# Nanobody design against a Paraburkholderia BON domain-containing protein

Target, a BON domain-containing protein from Paraburkholderia: MASAAASAAVAPPLERKNWFNDPFFALSHTLPGCPLPLGPLMTRAQMEDDAHYRVERGTTCWLAHKCTKPNSYMYDQPIAEAIRAHFADSRQFDGTSLWITVQRRFVYAEGCAPASFDRQALRQQLEAIPDVEQVFIRVGTGVSAPAPYKTLAAPDRPTGADDAQ

Starting nanobody, numbered sequentially along the chain: QVQLVESGGGSVQAGGSLRLSCAASGSISNIVEMGWYRQAPGKQRELVAAIQSSGSTNYADFVKGRFTISRDNAKNTVYLQMNSLKPEDTAVYYCKANKERGSGGSIVLEYWGQGTQVTVSS

The predicted pose of the binder on its target:
């Protein structure tokens, strides 16, 4: 029975990290039981795969003189600041738990809200933020259904249906 | 530096019950979530249930109220009570712990146990 030598050298733990420091923050955290989104956390392998695209993206509009920054990811911090400012005094998120991730001018709103929460209004407000390219709303109704977004518990979950309409 | 030790697996007839335990030791501060996953031969590892340090739980759809995850914070141990077991539940069950590191949880380390076999006979 004895496995020799307890080659019990445990493999190093898998590390997930926000390698590129993409903005990730809560708009609210008041609905208990809503799982935290995986957000921008990724493994080293995913980071290495993604790094190639980050260097090459965003240059077209710069070369055409149609934007002020040469890389789409450089917009993400100003976009995040604008979102925070827009919602700074808002009470529309009471009773929800919602998080924002910003990557390459895409805004992901993920979390949980009651059925009465106006998801279309949120989409429209985020779309109106300067330099936002696209908005994804992945907000479950209540907390009893599986999250429509990736989480630490289910990092490979297919993203939920983001009915753009 | 987190060690996870599973126990409680074994063989049981369909309709029976088992209780799995997973004790965490070592550098256990900032474990924000623990959970159970299973892998049957020829299948991918899948979430069964997870519990956050807040006490919030998340269950896979196939559980359908048959399994309950719970946590004893004083012992740093999570349990999976498995009732109404079916042959389809036969798998190796793994404990997982997610530990945050860095400011604002900017880094997460995933630790796995070595697994415990659950076999459900028809």

All structures and binding effects here are computed predictions, not measurements.

1. The I107L+L109I substitution is predicted to reduce affinity relative to the starting design, our initial reference. In the binder's CDR3, I107 rests against target E15 and K17, and L109 against target P13 and E15. The mutant has no reliable pose. Both mutations only move a branch point, so shape may matter at one or both positions.

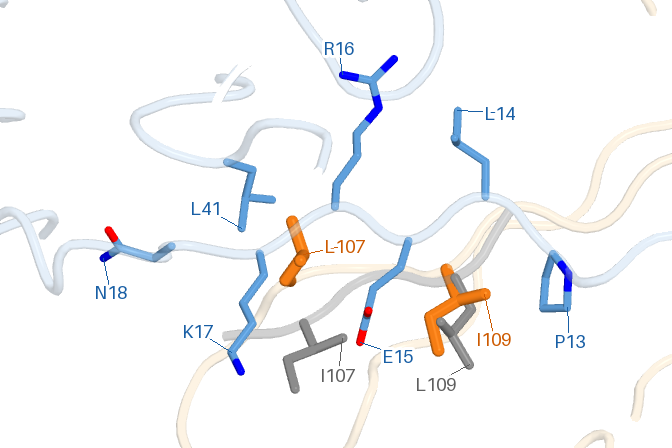
I107L+L109I laid onto the reference pose near target P13, E15 and K17, with old side chains gray, new ones orange and target residues blue. Dashes in these pictures mark polar contacts in a single prediction; the description keeps to bonds found in a majority of the models.

2. With S106Q+Y111F, the binder is predicted to be much weaker than the reference. S106 makes a main-chain hydrogen bond with target N18, and Y111 lies against target P13. Glutamine could keep that bond and phenylalanine keeps the ring, yet the mutant cannot be placed confidently. The old contacts do not explain why.

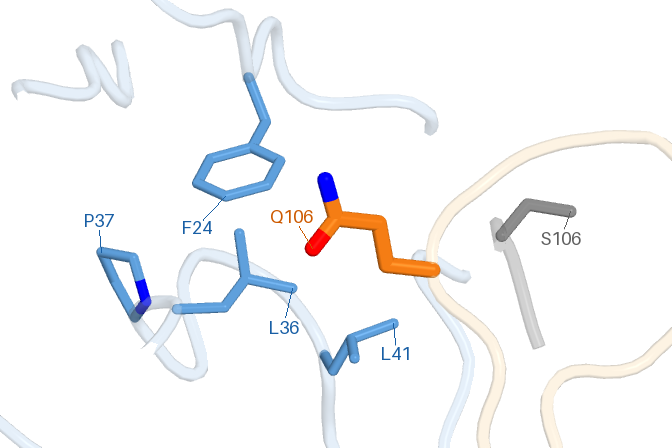
S106Q laid onto the reference pose, with target F24, L36, P37 and L41.

3. The binder bearing S56L+L109G+E110F is expected to engage the target far less tightly. S56, in CDR2, hydrogen-bonds to the backbone of target G33. E110 pairs its backbone with target L14, packs against L14 and R16, and forms a salt bridge with R16. The mutations remove a hydroxyl, the L109 side chain and a charge together, and no dependable pose results.

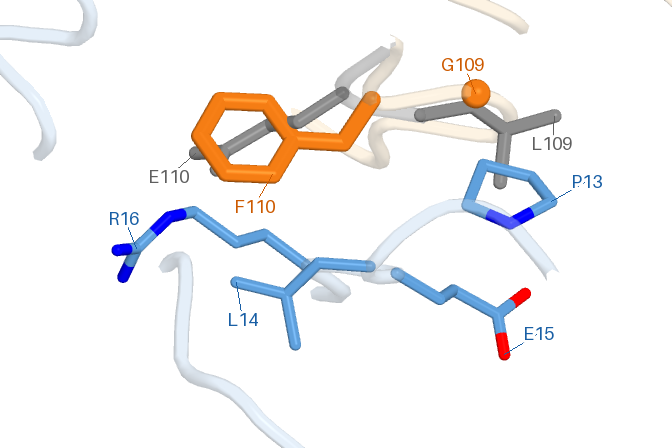
L109G+E110F laid onto the reference pose, beside target P13, L14, E15 and R16.

4. Y111L probably makes a much worse binder, with no credible modelled pose. This single mutation shows that position 111 matters, although its only contact is target P13. Aromatic rings stack well on proline, which leucine may not reproduce. Mutant 2 leaves open whether the hydroxyl also counts.

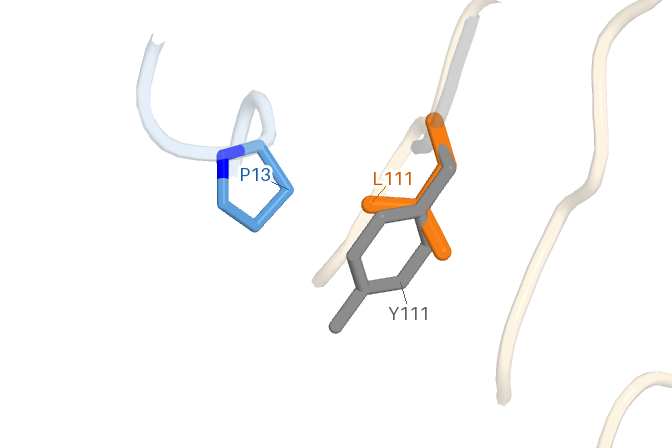
Y111L laid onto the reference pose, next to target P13.

5. E110Y renders the binder far less potent in the prediction, and its placement becomes uncertain. Tyrosine could still pair its backbone with target L14, but it offers no negative charge to target R16. Loss of the salt bridge is a likely cause, perhaps compounded by the ring's bulk.

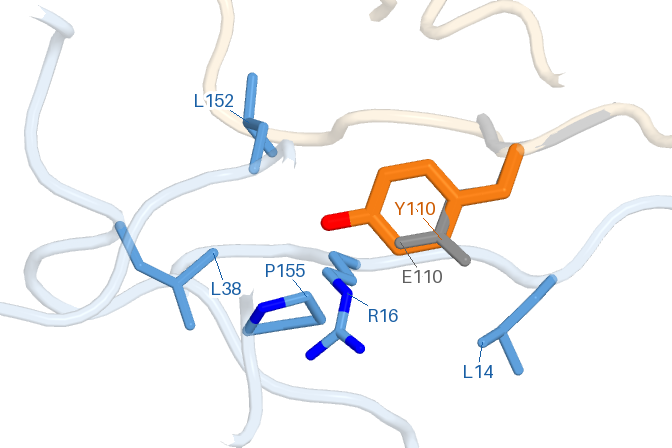
E110Y laid onto the reference pose, among target L14, R16, L38, L152 and P155.

6. For S56I+E110S+Y111N, the predicted verdict is a large loss, without a reliable pose. The mutant gives up the hydroxyl near target G33, the charge facing target R16 and the ring on target P13. Positions 110 and 111 are each sensitive alone, so we learn little about 56.

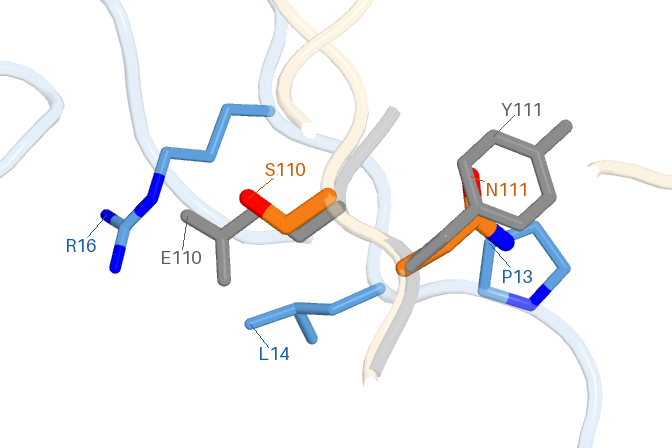
E110S+Y111N laid onto the reference pose, near target P13, L14 and R16.

7. The E100L substitution is predicted to enhance affinity, and this mutant becomes the reference. Neither glutamate nor leucine at this CDR3 position touches the target consistently, so contacts do not explain the gain. An effect on the loop's own conformation is possible.

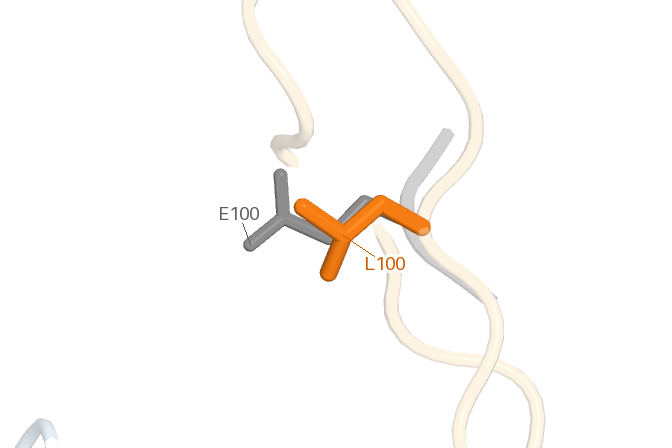
E100L, with no target residue close enough to be drawn.

8. With I107T, the binder is predicted to be comparable to the reference, which we keep. Threonine, β-branched like isoleucine, still lies against target E15 and K17, while framework D61 loses its contact with target P146. Position 107 apparently tolerates a smaller, more polar residue.

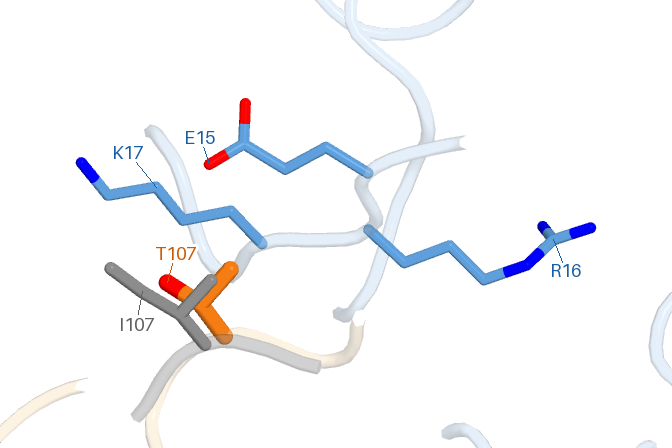
I107T beside target E15, R16 and K17.

9. The binder bearing E33N+Y59A+E110Q is expected to engage the target far less tightly, and has no trustworthy pose. Binder E33, in CDR1, hydrogen-bonds to the backbone of target A153, whereas Y59, in CDR2, has no stable contact. Glutamine at 110 keeps glutamate's shape but drops its charge. That fits a need for the salt bridge to target R16, though the other mutations may contribute.

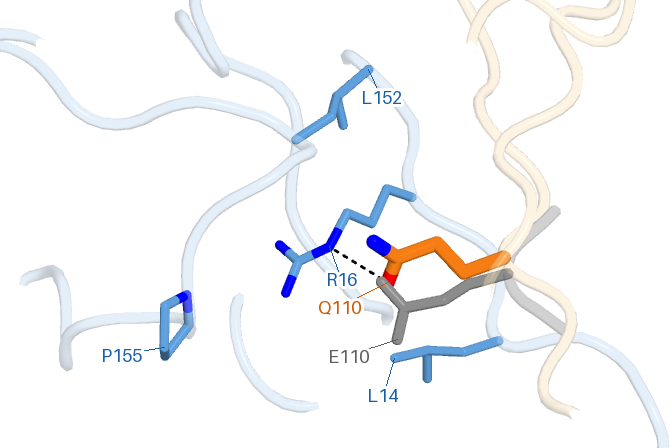
E110Q with target L14, R16, L152 and P155.

10. S106I+V108K probably makes a much worse binder, which cannot be modelled confidently on the target. In the reference, S106 only grazes target R16, K17, N18 and L41. V108 pairs its backbone with target R16 and leans on target L152. Lysine would bring positive charge near both a leucine and an arginine, a plausible but unisolated cause.

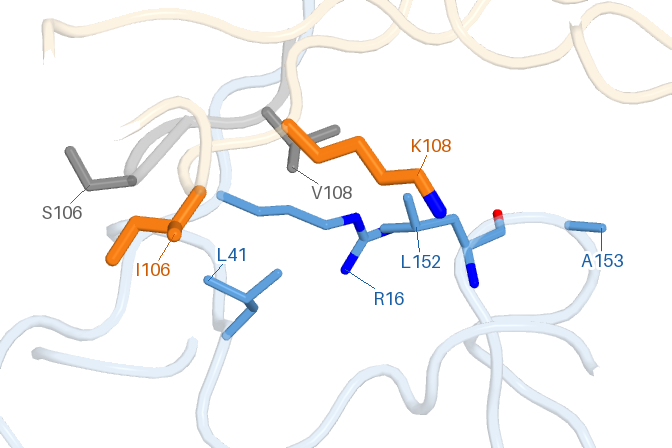
S106I+V108K laid onto the reference pose, near target R16, L41, L152 and A153.

11. R101L+G105W renders the binder far more potent in the prediction, and both mutations enter the reference. R101 only brushes target E15, and L101 has no stable contact. Where G105 made no steady contact, tryptophan lies against target F24, L36, P37, L41, W99 and L152. Covering this hydrophobic patch probably drives the gain, although the mutations are not tested separately. The pose shifts: binder S56 and S106 hydrogen-bond to target G33 and N18 respectively, V108 reaches target L41, and D61 leaves target P146.

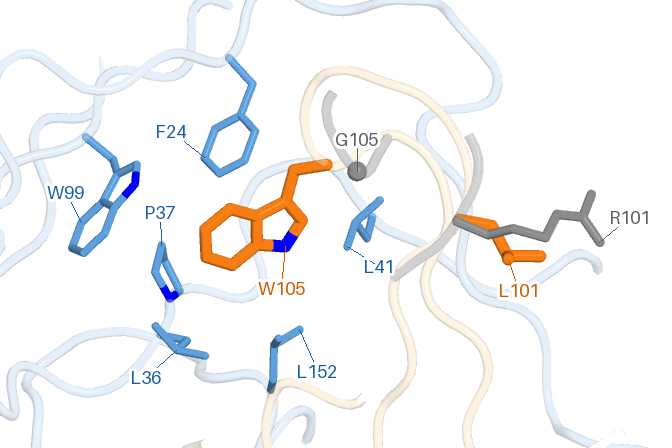
R101L+G105W, with the old binder laid onto the new pose, showing target F24, L36, P37, L41, W99 and L152.

12. For E33G+S106W, the predicted verdict is a large loss, and no convincing pose emerges. Glycine removes the binder side chain that bonds to and packs against target A153. Tryptophan adds bulk where S106 pairs with the backbone of target N18. Either could be responsible.

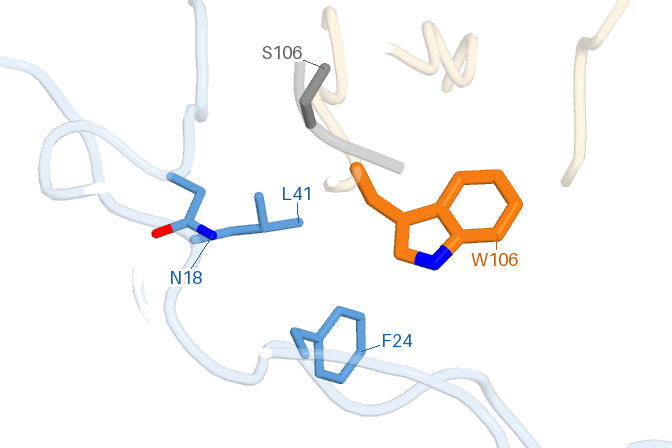
S106W with target N18, F24 and L41.

13. The K96R+N98L+S106H substitution is predicted to reduce affinity greatly. In CDR3, R96 keeps the lysine's hydrogen bond to the backbone of target L152, but L98 trades the asparagine's bond to that residue for packing. H106 retains the main-chain bond with target N18 and also packs against it. The pose shifts, and binder E33 and S56 lose their bonds to target A153 and G33. The added packing seems not to compensate for the lost hydrogen bonds.

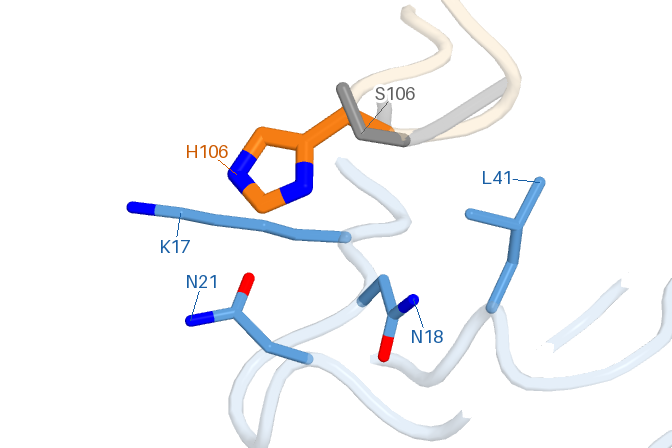
S106H with target K17, N18, N21 and L41.

14. With G104F+S106E+V108L, the binder is predicted to be stronger, and all three mutations join the reference. G104 hardly reaches target F24, whereas phenylalanine packs against both F24 and F25. E106 keeps the backbone bond with target N18. L108 keeps valine's backbone bond with target R16 and its contact with L41, and adds packing against R16 and L152. Binder W105 loses contact with target L152, and binder E33 stops packing on A153. Wider hydrophobic coverage plausibly explains the gain, but no single mutation can be credited.

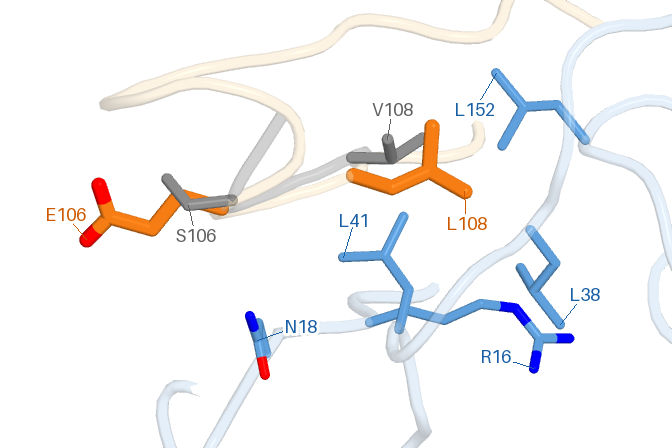
S106E+V108L among target R16, N18, L38, L41 and L152.

15. The binder bearing N98L+W105G is expected to engage the target far less tightly, and lacks a reliable pose. Leucine cannot make the side-chain hydrogen bond of N98 to target L152. Glycine removes the indole that covers target F24, L36, P37 and L41 and bonds to the P37 backbone. This supports a central role for W105, but N98L also appears in mutant 13 and may share the blame.

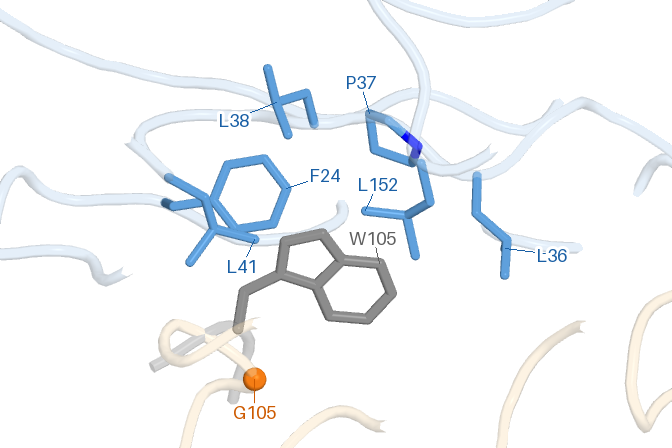
W105G laid onto the reference pose, with target F24, L36, P37, L38, L41 and L152.

16. L100I+L109S probably makes a much worse binder in the model. L100 only skims target L41 and L152, and isoleucine has no stable contact. Serine at 109 loses leucine's packing against target P13 and E15. Binder F104 and W105 also lose contact with target F25 and P37 respectively, suggesting a disturbance along CDR3 that could stem from either mutation.

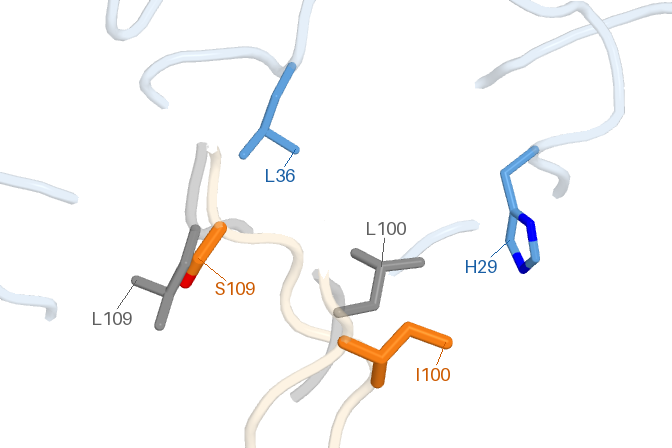
L100I+L109S, with the old binder laid onto the new pose, showing target H29 and L36.

The best design is mutant 14, which carries E100L+R101L+G104F+G105W+S106E+V108L. It has a confidently modelled interface and is predicted to bind far better than the starting design.

Final sequence: QVQLVESGGGSVQAGGSLRLSCAASGSISNIVEMGWYRQAPGKQRELVAAIQSSGSTNYADFVKGRFTISRDNAKNTVYLQMNSLKPEDTAVYYCKANKLLGSFWEILLEYWGQGTQVTVSS

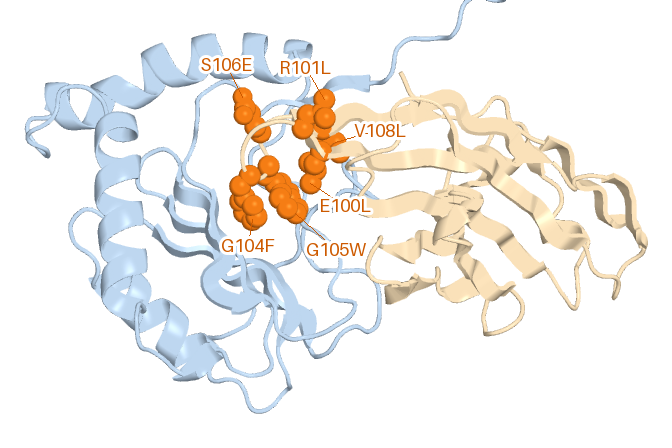
The final complex, with the target pale blue, the binder pale orange and side chains that differ from the start as orange spheres.

What does this target want? The predictions favor a CDR3 that pairs its backbone, at binder positions 106, 108 and 110, with target N18, R16 and L14. Along this stretch they favor glutamate at 110 for the salt bridge to target R16, tyrosine at 111 against target P13, and leucines at 108 and 109. Position 107 accepts isoleucine or threonine. Position 106 appears in favored designs as serine or glutamate, but is never varied alone.

They also favor large aromatics on the target's hydrophobic patch: binder W105 over F24, L36, P37 and L41, and binder F104 against F24 and F25. Leucine is preferred to glutamate at 100, for reasons the contacts do not reveal.

Polar binder residues complete the modelled interface by bonding to the target backbone: E33 and Y37 to A153, K96 and N98 to L152, Q52 to C34, and S56 to G33.

The clearest things to avoid are replacing E110 with an uncharged residue and replacing Y111. On evidence from combined mutations only, the predictions also argue against shrinking W105 or L109, placing lysine at 108, and trading the polar side chains at 33, 56 or 98 for nonpolar ones.